Researcher: The target is the molybdopterin synthase sulfur carrier subunit: MVKVEFLGPIGKADMELEVSSLKELKEVLKKDQELSSWLEDCAVAVNDTIVNSLEVALRSGDRVSLLPPVCGG

The starting antibody Fv, numbered sequentially along each chain, is: VH: QVQLVQSGAEVKKPGASVKVSCKGSGYIFLLRAIHWVRQAPGQRLEWIGEISAMWDIERYNQKFKGRVTLTVDISASTAYMELSSLRSEDTAVYYCARFNRQGQQDPIWGQGTLVTVSS VL: DVVMTQSPLSLPVTPGEPASISCRSSQSLVDSRGITLLNWYLQKPGQSPQLLIYGVSNRASGVPDRFSGSGSGTDFTLKISRVEAEDVGVYYCMQALETPLTFGQGTKVEIK

Modelled complex:
């Protein structure tokens, strides 16, 4: 199970998913209408490291974080 | 320091195509969607479309459907807008920009690219 | 498409005096979370657009407090409490609720 966290103002509860790659994860998340206004502006981190490639394998116990734009105040 | 640097001005004839480049630094194109906006002389800003390479999101203003293609080359940190079947009314300054719809992050705009379509 | 209508389209002002710009949308700009997706931009002469106000009333980073936004639903206002020479340019409201994202006609603010 991969844990997915939605940080900041997204306000969505954590999810646990059986996915083996970042590409597989993004196809699951693209179907969620609650996320649609956030996804295009979100960065992704895997185990606290911001991804710089779509070629990321995911293993059981990995954490994936969605990082929306954040503003002060 | 994050910047968006666009390709230089272009002069085209009606019926031709133009491809404007928008180069960023670092991981900009995996972090946020890139928007394209144009402004004809003396007219309002007009949204062309958006592309997010991370999420495979491409949205186009239907006004331009069939004539506009947005792409991203992640390895080159460069976004592209191609507009085909050019008309004189396509004469405008074309901007790429990184902004979010909620406006909560500081937006970054390219310097603009003048495209002139004349016979 | 959501139609954005600004008034006035031309606004000559004397430095130090207030300015007020109206923007009306053809439909509510409130999303399912209760967030109103109305932003204001300034395009100074010869420059790219810059964000002034987001979410109706929040000033963007580095924007002086003489700029304020208000409104709800479909009716919005940008106010400049004391216009300065550097405030010259074209002001646009923009809705970000639905694609295509759409801008008002622009309000040209200039020193008279």
């Amino acid at each position: 199970m991969v844990k997915v966290e939605f940080l900041g103002p997204i306000g969505k509860a954590d999810m646990e998913l059986e996915v083996s790659s970042l590409k597989e994860l993004k196809e699951v998340l693209k179907k969620d209408q609650e996320l649609s206004s956030w996804l295009e502006d979100c960065a992704v981190a895997v185990n606290d490291t911001i991804v710089n490639s779509l070629e990321v394998a995911l293993r059981s116990g990995d954490r994936v974080s969605l990082l929306p734009p954040v503003c002060g105040g | 320091q994050v910047q968006l640097v666009q390709s230089g001005a272009e002069v085209k004839k009606p019926g031709a195509s133009v491809k404007v480049s928008c180069k960023g630094s670092g991981y900009i194109f995996l972090l946020r969607a890139i928007h394209w906006v144009r402004q004809a002389p003396g007219q309002r800003l007009e949204w062309i479309g958006e592309i997010s390479a991370m999420w495979d999101i491409e949205r186009y203003n239907q006004k331009f459907k069939g004539r506009v293609t947005l792409t991203v080359d992640i390895s080159a940190s460069t976004a592209y807008m191609e507009l085909s079947s050019l008309r004189s009314e396509d004469t405008a300054v074309y901007y790429c920009a990184r902004f979010n719809r909620q406006g909560q992050q500081d937006p970054i705009w390219g310097q603009g690219t003048l495209v002139t379509v004349s016979s | 498409d959501v139609v954005m209508t600004q008034s006035p389209l031309s606004l000559p002002v004397t430095p130090g005096e207030p300015a007020s710009i109206s923007c009306r949308s053809s439909q509510s700009l409130v999303d399912s979370r209760g967030i109103t997706l109305l932003n204001w931009y300034l395009q100074k002469p010869g420059q790219s657009p810059q964000l002034l106000i987001y979410g109706v009333s929040n000033r963007a980073s580095g924007v002086p407090d003489r700029f304020s936004g208000s409104g709800s639903g479909t009716d919005f206002t940008l106010k400049i409490s004391r216009v300065e020479a550097e405030d010259v340019g074209v002001y646009y409201c923009m809705q970000a609720l639905e694609t295509p994202l759409t801008f008002g006609q622009g309000t040209k603010v200039e020193i008279k």

Modeller: All structures and binding changes here are computed predictions, with no measurement to confirm them.

Researcher: The first round makes VH Trp55 to Gln and VH Arg59 to Lys. The tryptophan lies among target Lys26, Leu29, Leu39, Glu40, Val44 and Leu66 and hydrogen-bonds to the target backbone, while the arginine pairs with Glu40. Does binding go down?

Modeller: Yes, predicted binding drops sharply, and the variant has no reliable pose. Glutamine probably cannot fill the ring's largely hydrophobic pocket, though the lysine may contribute. The starting design remains our template, the best so far.

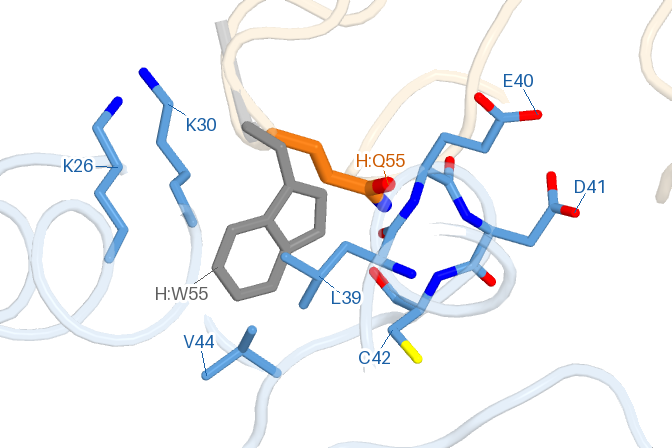
VH Trp55 to Gln, overlaid on the template's pose, with the old side chain gray, the new one orange, and target residues including Lys26, Leu39 and Val44 blue. In every panel, a dashed line is a polar contact in that particular model; only those that persist from model to model count as bonds in the text.

Researcher: Rate VH Ala33 to Tyr with VH Arg101 to Lys. The alanine shares a backbone hydrogen bond with target Glu40, and the arginine forms a salt bridge to it.

Modeller: Harmful, the prediction says. No dependable pose emerges. Tyrosine might crowd a close backbone approach, but I cannot separate the two mutations.

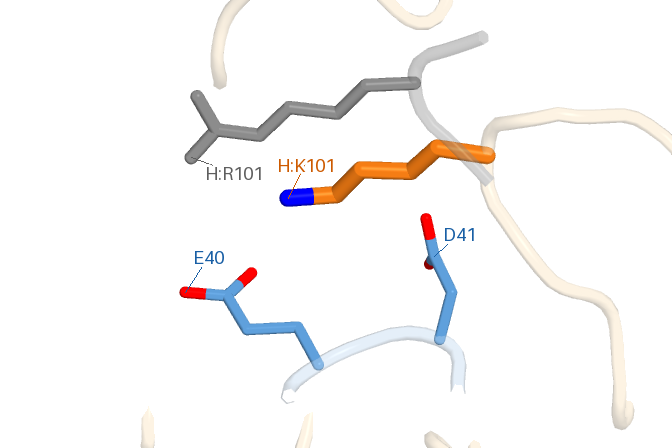
VH Arg101 to Lys, with target Glu40 and Asp41.

Researcher: Next come VH Leu30 to Val, Leu31 to Thr and Asn100 to Thr. The first rests on target Asn52, Ser53 and Leu54, the second grazes the patch around Ala43 and Ile50, and the third meets Asp41 and Pro69. Worse or better?

Modeller: Most likely neither, as modelled, so the template stays. Valine keeps only target Asn52, VH Thr31 skims target Cys42 and Val51, and VH Thr100 retains both partners. The backbone bond from VH Ala33 also goes, so these losses seem tolerable or offset.

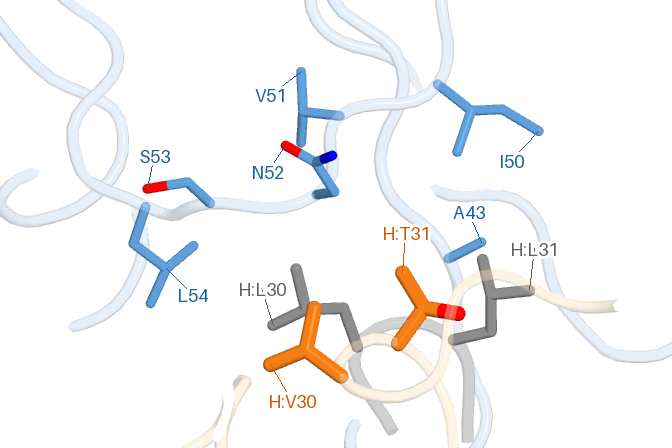
VH Leu30 to Val and Leu31 to Thr, near target Ile50, Val51 and Asn52.

Researcher: What happens if that loosely engaged VH Leu31 goes to Phe, alone?

Modeller: Predicted binding improves, and this becomes the template. The ring settles against target Ala43 and Ile50, probably reaching hydrophobic surface that leucine only brushed. Nearby, VH Arg32 gains a salt bridge to target Asp41, and VH Ala33 and Ser52 gain hydrogen bonds, although VH Leu30 and Met54 lose some packing.

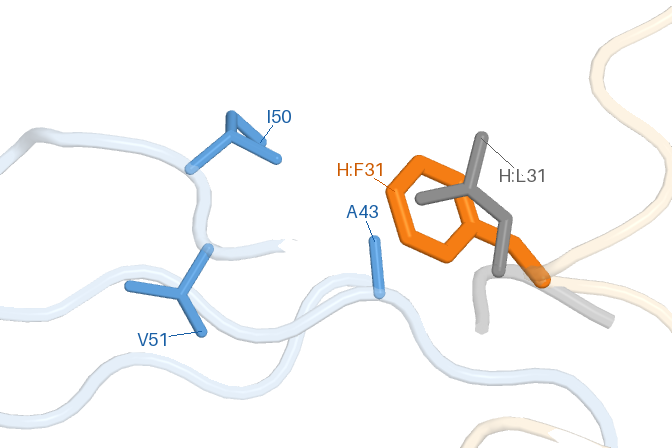
VH Leu31 to Phe, with target Ala43, Ile50 and Val51.

Researcher: Now take VH Ser52 to Lys, Trp55 to Arg and Ile57 to Leu. Serine bonds to the backbone of target Glu40, tryptophan fills its pocket, and isoleucine touches target Leu39 and Glu40. Does binding fall?

Modeller: Yes, steeply in the prediction, with no trustworthy pose. Long, charged side chains plausibly suit neither the pocket nor the serine's close fit, but their shares of the loss are unknown.

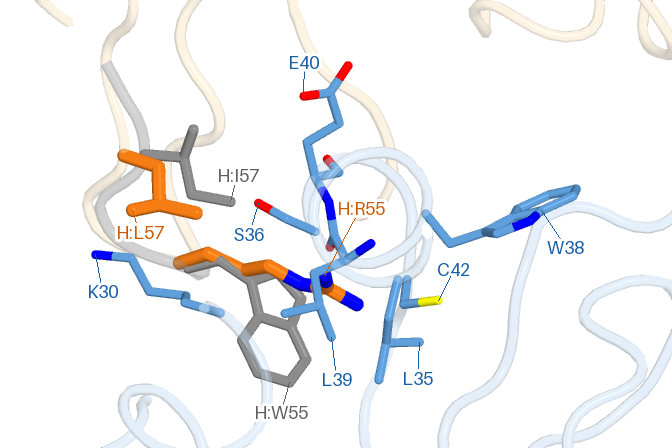
VH Trp55 to Arg and Ile57 to Leu, overlaid on the template's pose near target Leu39, Glu40 and Cys42.

Researcher: How do you rate VH Ser52 to Asn with VH Trp55 to Asp? Both old residues hydrogen-bond to the target backbone, serine at Glu40 and tryptophan at Leu39 and Cys42.

Modeller: Very harmful, by the computation. The variant cannot be placed with confidence. My inference is that aspartate leaves the pocket empty and brings negative charge near target Glu40, though the asparagine could also matter.

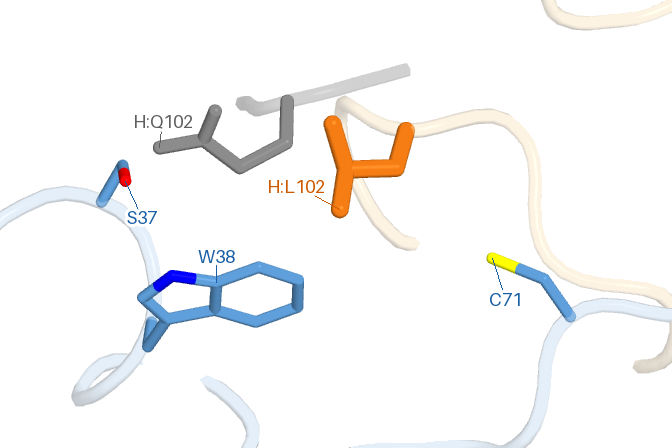
VH Gln102 to Leu, with target Ser37, Trp38 and Cys71.

Researcher: That pair is out of turn, since it belongs to round eight. Round six is VH Gln102 to Leu, where the glutamine leans on target Trp38. Worse or better?

Modeller: Worse, as predicted. Leucine still touches Trp38, while VH Arg59 loses a hydrogen bond to target Ser36 and VH Asp56 sits near the like-charged target Glu27. A polar group may be preferred here, but the local contacts do not explain the loss.

Researcher: What happens with VH Met54 to His, Trp55 to Leu and Gln104 to Ile? Methionine covers target Val44 and Leu54 beside the tryptophan's pocket, and glutamine meets target Pro9 and Cys71.

Modeller: Modelled binding gets much weaker, and the pose is uncertain. Leucine lacks both the breadth and the hydrogen-bond donor of tryptophan, so hydrophobicity alone may be insufficient. The other mutations cloud that reading.

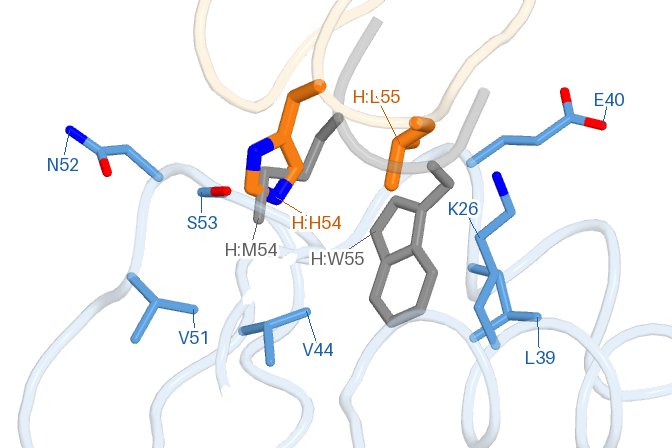
VH Trp55 to Leu and Met54 to His, near target Leu39, Val44 and Val51.

Researcher: Back in sequence, does round eight, VH Ser52 to Asn with Trp55 to Asp, change the template?

Modeller: No, given its large predicted loss. Every variant lacking the tryptophan fares far worse, whatever accompanies the change, which points to that residue as an anchor.

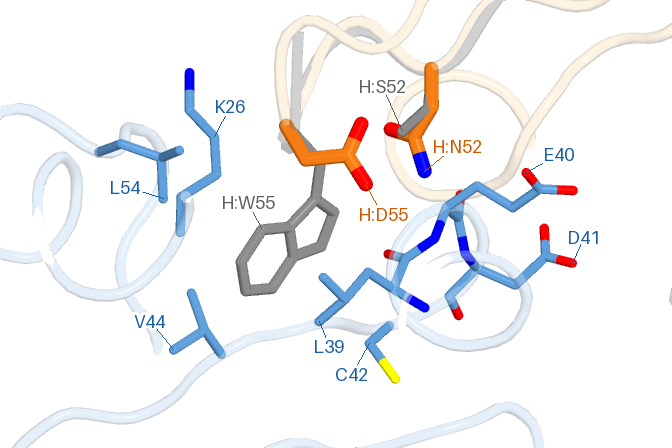
VH Trp55 to Asp and Ser52 to Asn, overlaid on the template's pose near target Leu39, Glu40 and Cys42.

Researcher: VH Leu30 now rests only on target Asn52. Does binding go down after VH Leu30 to Ile?

Modeller: No, it is predicted to stay level, and we keep leucine. Isoleucine just brushes Asn52. VH Phe31 gains a backbone hydrogen bond while VH Ser52 loses its bond, possibly an even trade.

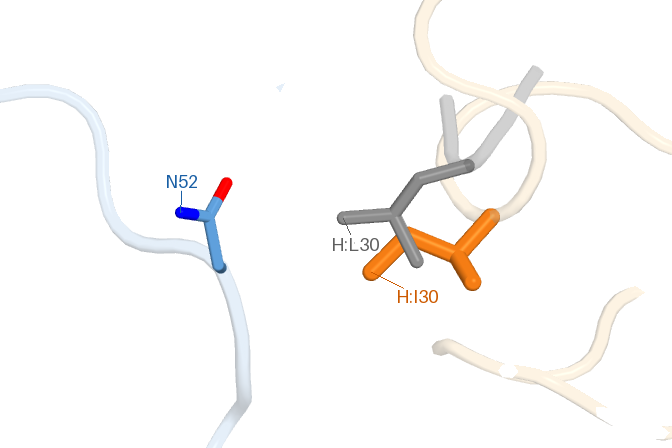
VH Leu30 to Ile, with target Asn52.

Researcher: Rate VH Asn100 to Arg. In this template the asparagine hydrogen-bonds to target Asp41.

Modeller: Harmful, according to the prediction. Arginine lies against target Asp41 and Pro69 without forming a salt bridge, and VH Trp55 loses its bond to target Cys42. Threonine was tolerated in combination, so arginine is probably too long.

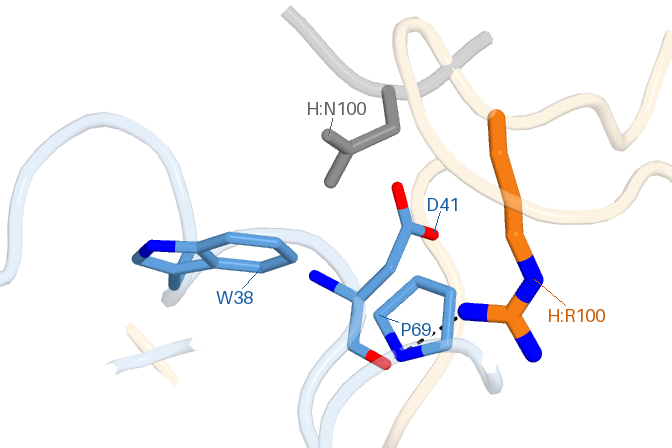
VH Asn100 to Arg, with target Trp38, Asp41 and Pro69.

Researcher: Is VH Met54 to Phe with VH Gln104 to Leu worse or better? Methionine contacts target Val44 and Leu54, and glutamine contacts target Pro9 and Cys71.

Modeller: Better, as computed, and both enter the template. Phenylalanine keeps methionine's partners, while leucine nestles against target Pro9, Trp38 and Pro69. VH Arg101 also gains a salt bridge to target Glu40. Both new side chains plausibly suit their nonpolar surroundings, but neither can take sole credit.

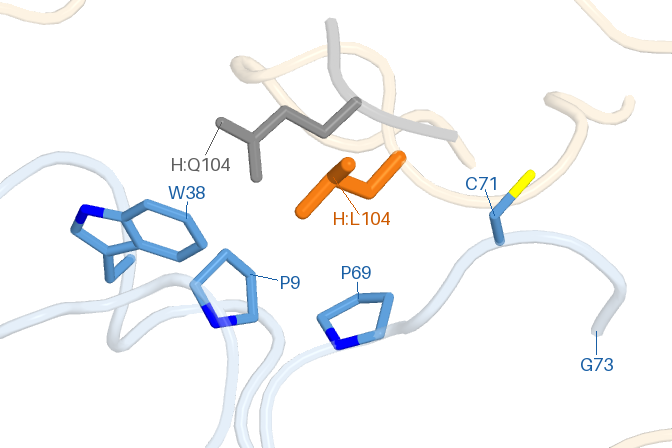
VH Gln104 to Leu, near target Pro9, Trp38 and Pro69.

Researcher: What happens with VH Glu50 to Asp, VH Gln105 to Arg and VL Arg33 to Ala? The glutamate sits near target Glu40, the glutamine touches target Pro69, and the arginine pairs with target Glu34 and bonds to the Gly11 backbone.

Modeller: Expected binding gets weaker. Aspartate still faces a like charge, the new arginine touches target Pro69 and Val70, and alanine makes no lasting contact. Losing the VL interactions is a plausible cause, though not an isolated one.

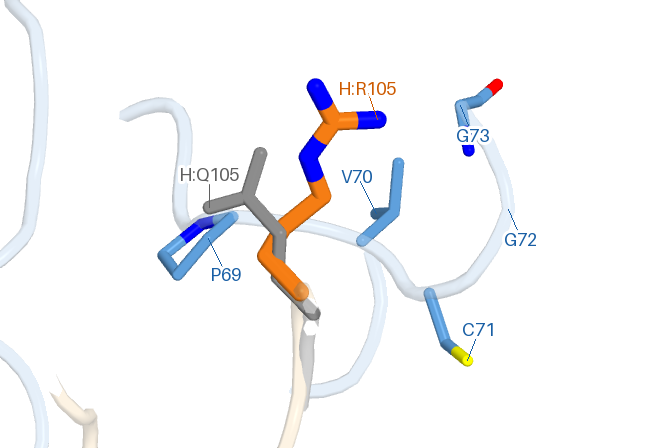
VH Gln105 to Arg, near target Pro69, Val70 and Cys71.

Researcher: Consider VH Gln102 to His, VH Gln105 to Gly and VL Arg33 to Lys. The first now bonds to target Ser37 and touches Trp38, the second meets Pro69, and the third holds Gly11 and Glu34. Does binding drop?

Modeller: No, predicted binding rises instead, and all three join the template. Histidine contacts and hydrogen-bonds to target Ser37 and Trp38, glycine makes a backbone bond with target Val70, and lysine preserves the Gly11 bond and Glu34 bridge. A polar ring and a closer backbone approach may both help.

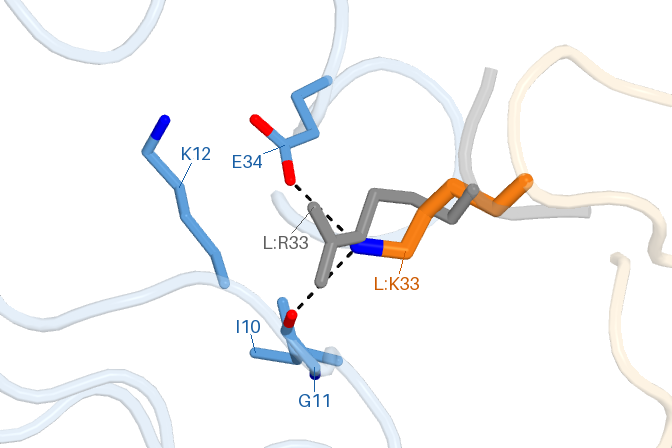
VL Arg33 to Lys, near target Gly11 and Glu34.

Researcher: Rate VH Asp56 to Ile with VH Arg59 to His. The old residues form salt bridges with target Lys26 and Glu40, respectively.

Modeller: Harmful, in the model. Isoleucine offers Lys26 only a backbone hydrogen bond, and histidine hydrogen-bonds to Glu40. Giving up both charge pairs is the likely cost.

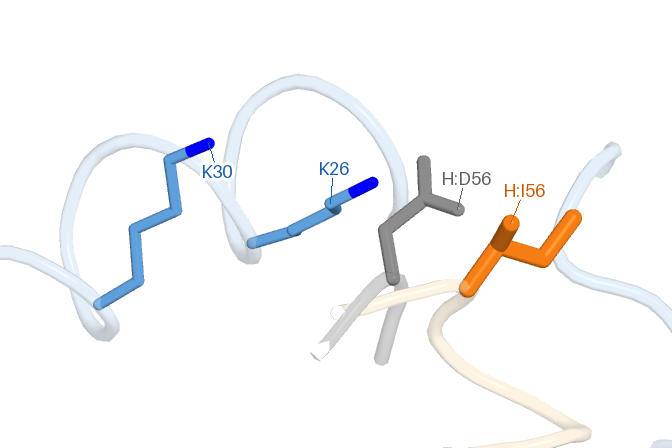
VH Asp56 to Ile, with target Lys26 and Lys30.

Researcher: Next are VH Phe99 to Ile, VH Gly105 to Glu and VL Lys33 to Arg. Phenylalanine hardly reaches target Asp41, glycine bonds to target Val70, and lysine holds target Gly11 and Glu34. Worse or better?

Modeller: Neither, as far as the prediction goes, so the template stands. Isoleucine skims target Glu40 and Asp41, glutamate rests on Pro69, and arginine keeps lysine's partners. The Val70 bond disappears, so it seems dispensable, or is offset by a new bond from VH His35 to target Glu40.

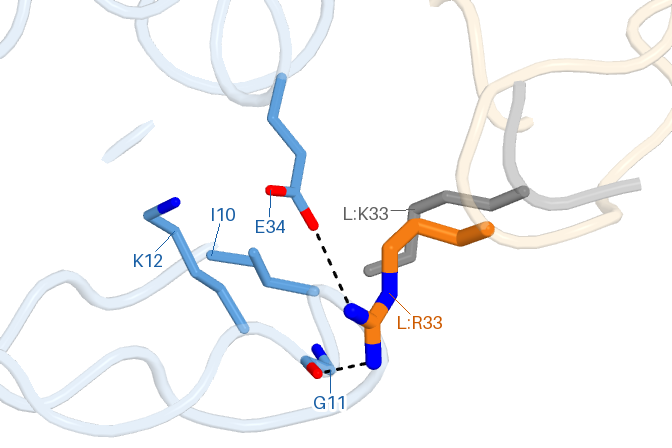
VL Lys33 to Arg, near target Gly11 and Glu34.

Researcher: What happens with VH Asn100 to Tyr? The asparagine currently lies against target Pro69.

Modeller: Predicted binding gets far weaker. Tyrosine touches target Asp41 and Pro69, but VH Arg32 loses its salt bridge to the former and its contact with the latter, and VH Phe31 leaves target Ile50. As with arginine, bulk here probably displaces useful neighbours.

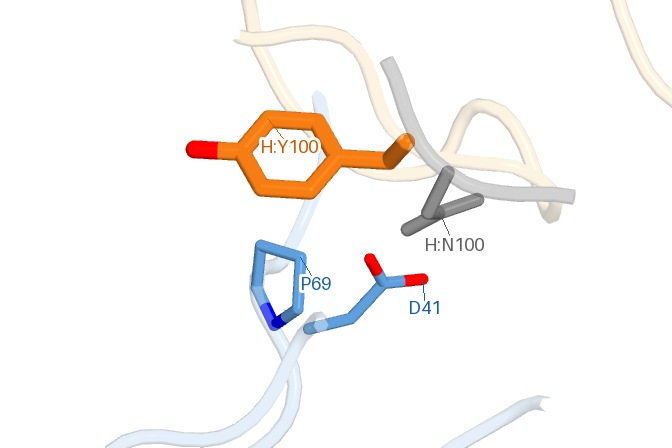
VH Asn100 to Tyr, with target Asp41 and Pro69.

Researcher: Does binding go down with VH Gly105 to Phe and VL Lys33 to Ser? Glycine has its backbone bond to target Val70, and lysine its links to target Gly11 and Glu34.

Modeller: Yes, computed binding declines. Phenylalanine lies on target Asp41 and Pro69, serine only grazes target Ile10, and VH Arg32 loses its salt bridge. Crowding near Asp41, the missing VL charge, or both could be responsible.

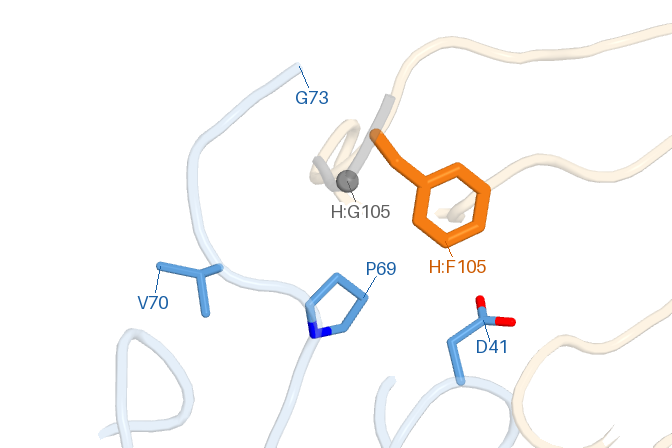
VH Gly105 to Phe, near target Asp41, Pro69 and Val70.

Researcher: Which design ranks highest overall?

Modeller: The template from round thirteen, predicted to bind far better than the start. It carries VH Leu31 to Phe, Met54 to Phe, Gln102 to His, Gln104 to Leu and Gln105 to Gly, plus VL Arg33 to Lys: VH: QVQLVQSGAEVKKPGASVKVSCKGSGYIFLFRAIHWVRQAPGQRLEWIGEISAFWDIERYNQKFKGRVTLTVDISASTAYMELSSLRSEDTAVYYCARFNRHGLGDPIWGQGTLVTVSS VL: DVVMTQSPLSLPVTPGEPASISCRSSQSLVDSKGITLLNWYLQKPGQSPQLLIYGVSNRASGVPDRFSGSGSGTDFTLKISRVEAEDVGVYYCMQALETPLTFGQGTKVEIK

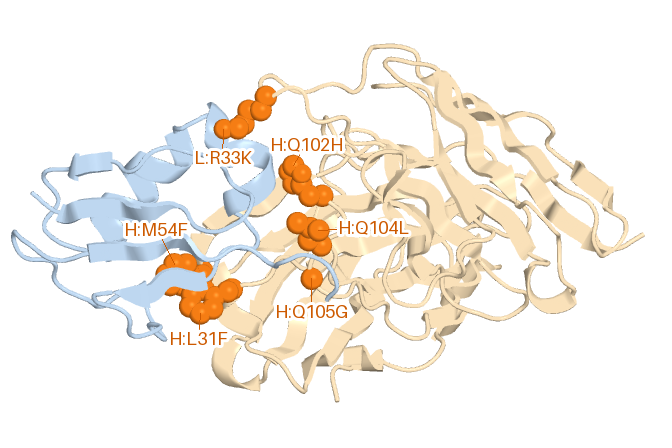
The whole final complex, with the target pale blue, the binder pale orange, and side chains that differ from the start as orange spheres.

Researcher: What does this target want from a binder?

Modeller: The predictions favor tryptophan at VH 55, filling the pocket around target Leu39, Val44 and Leu66 while bonding to the backbone. They also favor nonpolar cover nearby: VH Phe31 on target Ala43 and Ile50 and, as a pair, VH Phe54 on target Val44 and Leu54 with VH Leu104 on target Pro9 and Trp38.

Around that core they favor matched charges, with VH Arg32, VH Arg59 and lysine or arginine at VL 33 facing target Asp41, Glu40 and Glu34, and VH Asp56 facing target Lys26. A hydrogen-bonding side chain such as histidine seems to suit VH 102, while VH 30 tolerates similar aliphatic residues and VH 105 accepts more than glycine. Much of this rests on combined mutations. The predictions argue against replacing the tryptophan, stripping out those charge pairs, putting leucine at VH 102, or adding bulk at VH 100.